# Side-chain substitutions in a minibinder against dTTP/UTP pyrophosphatase

Target, dTTP/UTP pyrophosphatase from Aquificota: MLLMEVILASSSPRRRQILNLIGLKDFKVVPPKGREVKVRKPSDVRKNALLKGESVLKELPKAGKYLVIASDTAVFINGRFLGKPSSPQEAREMLKTLSGNWHTVYTSIGVFLKEGSRVRKKLILDRARVKFKKLSDGEMDWYISTGEPLDKAGAYGIQGYGAIFVEKIVGDYFTVMGMSPNKLYGLLVELLGEERVLKLLNG

Starting binder, 76 residues: VRIRRNDDDSVEYEDEIDGLKLKFRISGDDAITYEDNDDDDDDSEELRRRRRRAIKEMDDRLDEELEKRRKRRKRR

A model of the two together, with the target as the first chain:
């Protein structure tokens, strides 16, 4: 009986940190390949998590047992999604939009159990509401100068300098960070059963 | 396809196509769960197309419900 290999289908250091936090330490990182859709609707976030997981599954040998974990995160405000800023000026406009307002962070998590030619999968679309304090021009300029906004949807990250802007969260902090360990655990238990999941978390 | 709105304003969607079970539940601000059944490399392309269409219908209904809920909040 072959042992199950665990794969994180993500380049995100934060998602790697989340797995380590809960004791899931024996895994490989395989960056997802292929095309993501531009997020225009909440279901597109789930579609991207699915595409990321599937892109990694395609690279795996036909034989063997694999657990692939994938995720996608998007910021939603005023009826639209904010992507990654293309410039410091765009980052500033995104921060102005978020300033003093509530927004929603959607995170989809997909878990994929491959056993030979069969793949069982479970996905969730998770969400949290986030309130920003009112931002001054100086705060926005300072934050942009750190470089932190430039590779993040909505031009901010909660696990970093942007933490000072977050007044309140309704929901799970880790959802905003990029993957809820509570939700991941639930999906894993649905696929593997509690006993096997707890053994994975001891590694 | 079945869609049910419960007394607590939660919405459940269920569909089953050729053994594929699709489901979502929206309840307040809770996470939205999906149920999707097995894929197999041996599945026919026609079966894969039918699954893709069913998933798209589910996603369209999910997005409609979330938009309705967003609009209700704004009317306050």
């Amino acid at each position: 009986m072959l042992l199950m290999e665990v794969i994180l289908a993500s380049s995100s250091p934060r998602r790697r940190q989340i797995l380590n936090l809960i004791g899931l330490k024996d895994f490989k990182v395989v960056p997802p390949k292929g095309r993501e859709v531009k997020v225009r609707k909440p279901s597109d976030v789930r579609k991207n998590a699915l595409l990321k997981g599937e892109s990694v599954l395609k690279e795996l040998p036909k034989a063997g047992k694999y657990l692939v974990i994938a995720s996608d995160t998007a910021v939603f405000i005023n009826g639209r999604f904010l992507g990654k800023p293309s410039s410091p000026q765009e980052a500033r406009e995104m921060l102005k939009t978020l300033s003093g307002n509530w927004h929603t962070v959607y995170t989809s998590i997909g878990v994929f159990l491959k056993e030979g030619s069969r793949v069982r999968k479970k996905l969730i679309l998770d969400r949290a509401r986030v309130k920003f304090k009112k931002l001054s021009d100086g705060e926005m300029d300072w934050y942009i100068s750190t470089g932190e906004p430039l590779d993040k949807a909505g031009a901010y990250g909660i696990q970093g300098y942007g933490a000072i802007f977050v007044e309140k969260i309704v929901g799970d902090y880790f959802t905003v960070m990029g993957m809820s360990p509570n939700k991941l655990y639930g999906l894993l238990v649905e696929l593997l059963g509690e006993e096997r999941v707890l053994k994975l978390l001891n590694g | 396809v079945r869609i049910r709105r419960n007394d607590d304003d939660s919405v459940e969607y269920e569909d089953e196509i050729d053994g594929l079970k699709l489901k979502f539940r929206i309840s307040g601000d809770d996470a939205i769960t999906y149920e999707d059944n097995d894929d197999d490399d041996d599945d026919s392309e026609e079966l894969r197309r039918r699954r893709r269409r069913a998933i798209k219908e589910m996603d369209d209904r999910l997005d409609e419900e979330l938009e309705k809920r967003r609009k209700r909040r704004k009317r306050r």

The site centres on a target strand that runs from a basic stretch (Arg118, Arg120, Lys121, Lys122) through hydrophobic Leu123, Ile124 and Leu125 to Arg127. The binder's fourth strand lies alongside it, while the binder's helix meets a second patch around target Pro42, Ser43, Arg46 and Phe76.

All structures and outcomes here are computed predictions, not measurements. Each variant is made from, and compared with, the best design so far, called the incumbent. Residues belong to the binder unless marked as the target's.

## Asn37→Ile and Asp40→Met

In this model, Asn37→Ile with Asp40→Met appears to leave the binder better at binding the target. On the strand, Asn37 only grazes target Lys121, whereas Ile37 rests against it and forms a backbone hydrogen bond with it. Met40 trades a salt bridge to target Arg118 for packing. The β-branched isoleucine may favor strand pairing, although the two effects are not separated. Both mutations are carried forward.

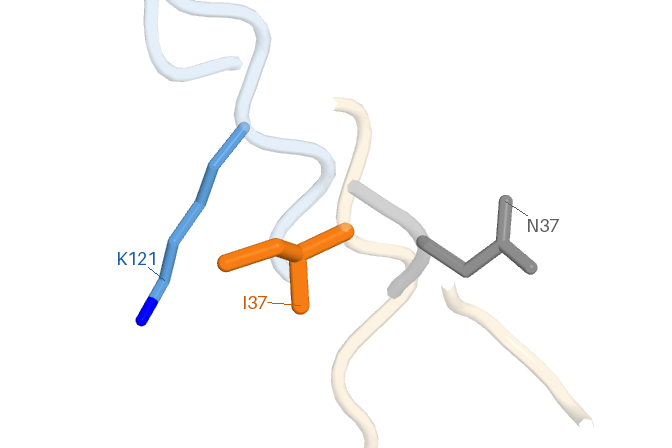
Asn37→Ile beside target Lys121, with the old side chain gray, the new one orange and the target blue. Dashes in these pictures mark polar contacts in a single prediction; some don't hold up in repeat predictions, and the text doesn't count them.

## Asp36→Glu and Leu66→Tyr

The variant with Asp36→Glu and Leu66→Tyr shows a predicted loss in affinity. Asp36 forms a salt bridge with target Lys122, but the longer glutamate finds no stable partner. On the helix, Tyr66 keeps leucine's contact with target Pro42 and adds target Leu125, while Asp29 loses target Arg127 and Arg129. The added packing may not repay the lost polar contacts. The incumbent stands.

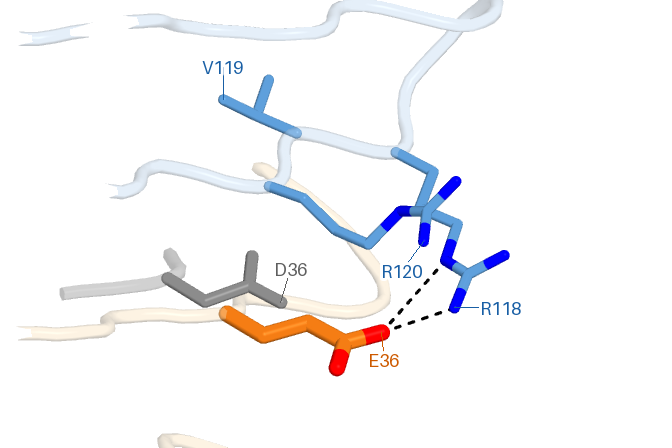
Asp36→Glu with target Arg118, Val119 and Arg120, the old binder superposed on the new pose.

## Glu35→Gln and Lys68→Arg

Glu35→Gln and Lys68→Arg in the binder are predicted to leave binding about as it is. Gln35 replaces a salt bridge to target Arg46 with a hydrogen bond and packing, and stays paired with target Leu123, suggesting that the charge is dispensable. Helix position 68 makes no lasting target contact with either side chain. Neither mutation is kept.

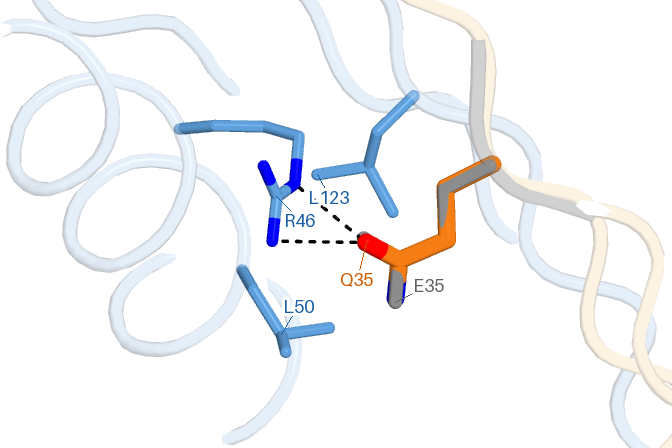
Glu35→Gln with target Arg46, Leu50 and Leu123.

## Asp30→Gln and Asp63→Ile

In this model, Asp30→Gln with Asp63→Ile appears to make the binder far worse at binding. Asp30 only brushes target Arg127, but Asp63 on the helix hydrogen-bonds to both the backbone and side chain of target Ser43. An isoleucine side chain cannot make those bonds, which is a plausible cause. The variant cannot be placed reliably, however, so its contacts are unknown. It is discarded.

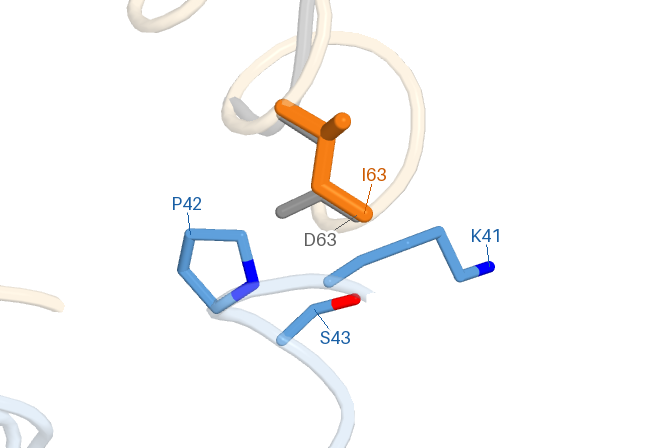
Asp63→Ile, superposed on the earlier design's pose, with target Lys41, Pro42 and Ser43.

## Ala31→Gln and Arg70→Gln

Assessed against the target, Ala31→Gln with Arg70→Gln gives a large computed loss in affinity. The binder shifts: position 31 moves from target Arg127 to target Ile124, and position 70 leaves target Phe76 and Gly79 to hydrogen-bond with target Tyr106. Asp29 loses its contacts as Asp30 and Ile32 gain others. Either added bulk at 31 or the missing arginine could drive the shift. The incumbent remains.

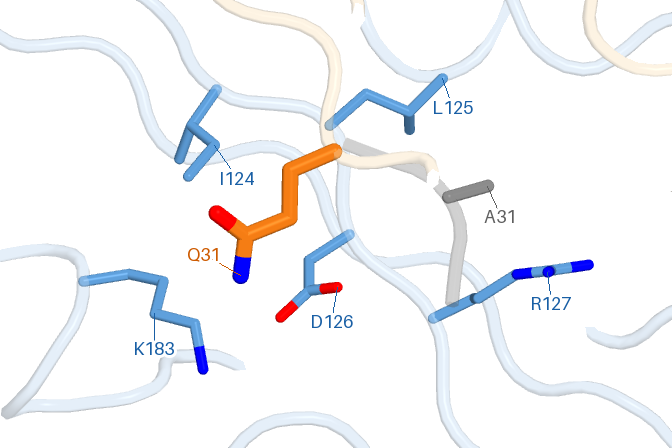
Ala31→Gln with target Ile124 through Arg127 and Lys183.

## Glu35→Ile and Met40→Asp

Glu35→Ile and Met40→Asp in the binder are predicted to strengthen binding. Ile35 lies against target Arg46 instead of forming a salt bridge, and retains the backbone bond to target Leu123. Position 40, restored to aspartate, exchanges packing against target Arg118 for a hydrogen bond to target Ser117. Isoleucine's preference for strands and the new polar contact may both help. This variant becomes the incumbent.

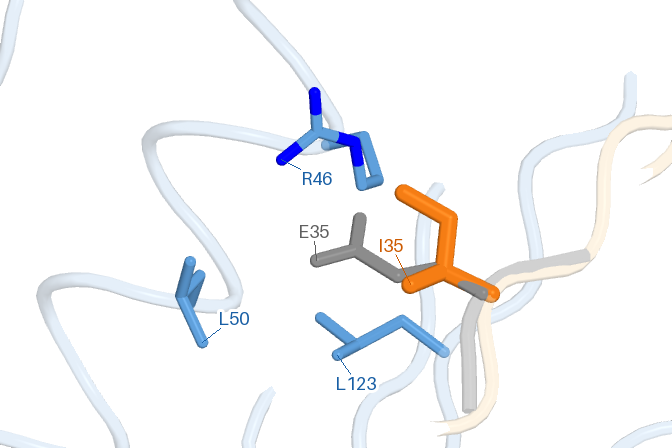
Glu35→Ile with target Arg46, Leu50 and Leu123.

## Ile32→Met and Asp36→Asn

In this model, Ile32→Met with Asp36→Asn appears to leave binding no better or worse. Position 32 swaps contact with target Ile124 for target Lys183. Asn36 holds target Lys122 through a hydrogen bond in place of a salt bridge, so a short neutral polar residue seems adequate. The incumbent is unchanged.

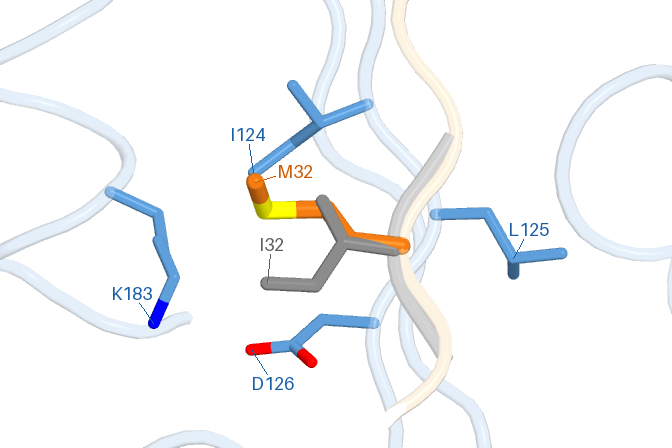
Ile32→Met with target Ile124, Leu125, Asp126 and Lys183.

## Thr33→Val and Tyr34→Arg

The variant with Thr33→Val and Tyr34→Arg shows a predicted gain in affinity. Valine, with a methyl in place of threonine's hydroxyl, keeps the backbone bond to target Leu125 and adds packing against it. Tyr34 hydrogen-bonds to target Lys122 and Glu190. Arg34 instead forms a salt bridge with that glutamate, bonds to the backbone of target Leu123, and touches target Ile124 as well as Leu187.

These gains apparently outweigh two like-charge approaches, Arg34 to target Lys122 and Asp36 to target Glu190. Both mutations are carried forward.

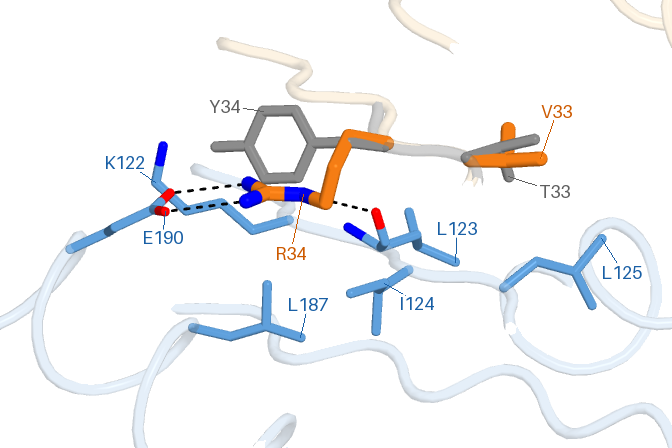
Tyr34→Arg and Thr33→Val with target Lys122 through Leu125, Leu187 and Glu190.

## Asp38→Pro and Leu66→Phe

Asp38→Pro and Leu66→Phe in the binder are predicted to weaken binding greatly. Pro38 gives up a salt bridge to target Arg118 and packing with target Arg120, and neighboring Asp39 loses its backbone bond to target Val119. Proline, with its constrained ring and no amide hydrogen, probably distorts the strand. Phe66 reaches beyond target Pro42 to target Tyr106 and Arg127, but its own effect is unresolved. Neither is kept.

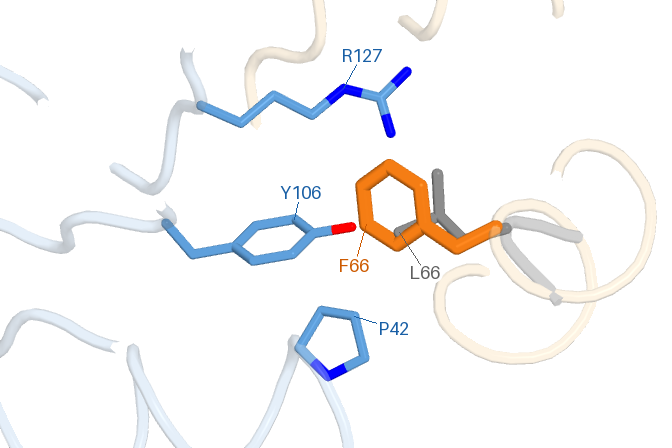
Leu66→Phe with target Pro42, Tyr106 and Arg127.

## Arg34→Lys and Arg76→Gln

In this model, Arg34→Lys with Arg76→Gln appears to leave binding much the same. Lysine preserves the salt bridge to target Glu190 and packing with target Ile124, suggesting that these matter more than arginine's other contacts. Terminal position 76 has no steady partner before or after. The incumbent stands.

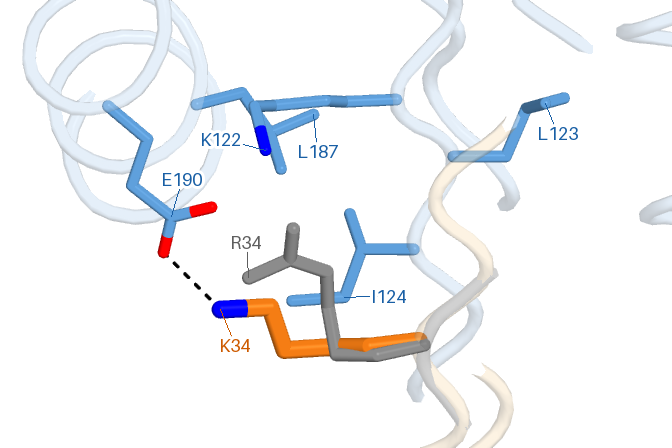
Arg34→Lys with target Lys122, Leu123, Ile124, Leu187 and Glu190.

## Asp59→Ala and Arg70→Lys

Assessed against the target, Asp59→Ala with Arg70→Lys gives a large predicted loss in affinity. In the incumbent, Asp59 touches target Ser43 and forms a salt bridge with target Arg46, while Arg70 lies against target Phe76 and Gly79. Alanine removes the charge, and lysine lacks the flat guanidinium group that suits aromatic neighbors. No dependable bound arrangement emerges to show which matters more. Both are dropped.

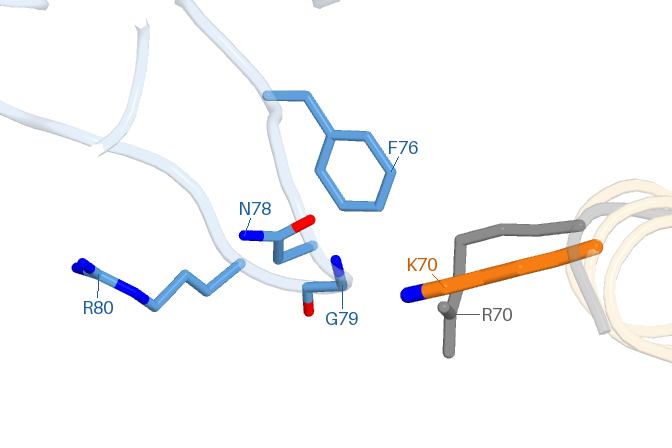
Arg70→Lys, superposed on the earlier design's pose, with target Phe76, Asn78, Gly79 and Arg80.

## Ile32→Phe and Arg34→Gly

Ile32→Phe and Arg34→Gly in the binder are expected to weaken binding. Phe32 contacts target Ile124 as isoleucine does. Gly34 forfeits the salt bridge to target Glu190 and most of arginine's packing, and may loosen the strand, making it the likelier cause. The incumbent remains.

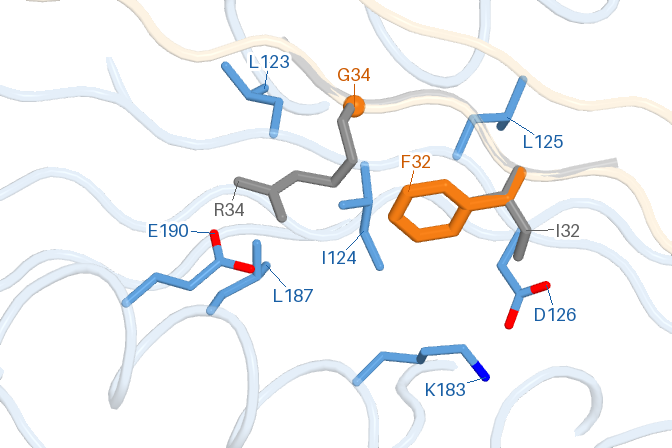
Arg34→Gly and Ile32→Phe with target Leu123 through Asp126, Lys183, Leu187 and Glu190.

## Asp59→His and Arg73→Phe

In this model, Asp59→His with Arg73→Phe appears to leave the binder far worse at binding. His59 still meets target Ser43 and Arg46, but a hydrogen bond replaces the salt bridge. Phe73 removes a positive charge near target Arg129 without gaining a contact, and Asp38, Asp39 and Asp63 lose some packing. The charge at 59 may be important, though the contacts do not fully explain so large a loss. Neither mutation is kept.

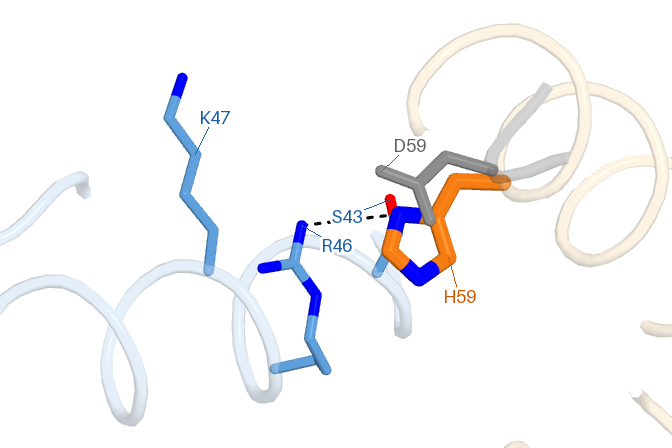
Asp59→His with target Ser43, Arg46 and Lys47.

## Arg34→Gly and Asp38→Glu

The variant with Arg34→Gly and Asp38→Glu shows a computed loss in affinity. Glycine again gives up target Glu190 and Leu187. Glu38 stays against target Arg120 but loses the salt bridge to target Arg118, and Asp40 leaves target Ser117. A new salt bridge from Asp36 to target Arg120 apparently does not compensate. The incumbent is retained.

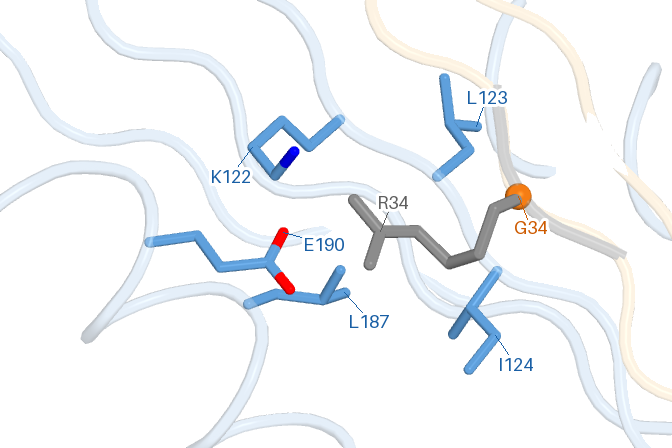
Arg34→Gly with target Lys122, Leu123, Ile124, Leu187 and Glu190.

## Val33→Phe and Asp38→Val

Val33→Phe and Asp38→Val in the binder are predicted to weaken binding. Phe33 keeps its hold on target Leu125 and adds target Arg46. Val38 touches target Arg118 and Arg120 but cannot pair with their charges. Asp29 also loses target Arg129, and Arg34 its bond to target Leu123. The missing acid, the bulky ring or both may be responsible. Neither is adopted.

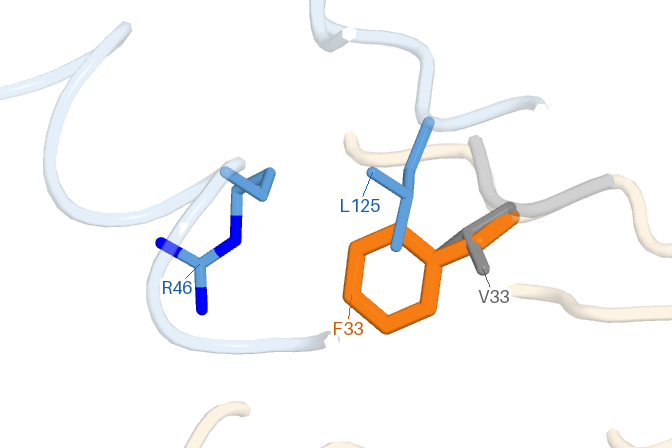
Val33→Phe with target Arg46 and Leu125.

## Final design: Thr33→Val, Tyr34→Arg, Glu35→Ile and Asn37→Ile

The best design carries these four strand mutations. It is predicted to bind far better than the starting binder, with a confidently modelled interface.

Final sequence: VRIRRNDDDSVEYEDEIDGLKLKFRISGDDAIVRIDIDDDDDDSEELRRRRRRAIKEMDDRLDEELEKRRKRRKRR

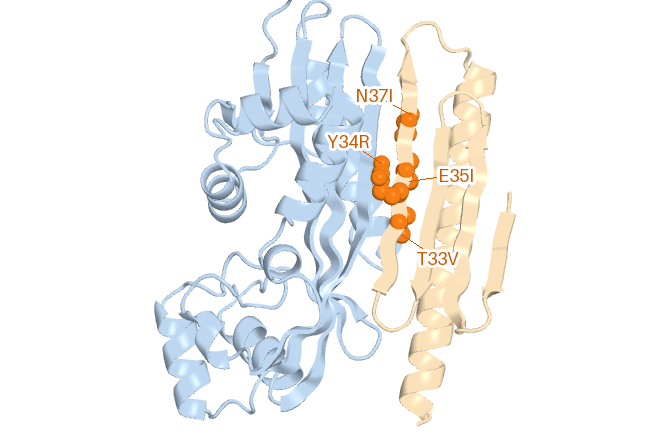
The final complex, with the target pale blue, the binder pale orange and side chains that differ from the start as orange spheres.

## What the predictions favor

Because the mutations come in pairs, preferences at single positions are inferences. The predictions favor a binder strand whose backbone pairs with the target through positions 33, 35, 37, 39 and 41, with valine or isoleucine at the first three. Position 34 suits arginine or lysine, which can lie across target Ile124 and reach target Glu190. Aspartates at 29, 36, 38 and 39 complement the target's basic residues, with asparagine tolerated at 36. On the helix, the favored contacts are Asp59 with target Arg46, Asp63 with target Ser43, Leu66 with target Pro42 and Arg70 with target Phe76.

Predicted binding falls in variants that put glycine or proline in the strand, replace Asp38, enlarge Ala31 or Asp36, or place an aromatic ring at 33 or 66. It falls sharply in every variant that replaces Asp59, Asp63 or Arg70, so the predictions favor leaving these three in place.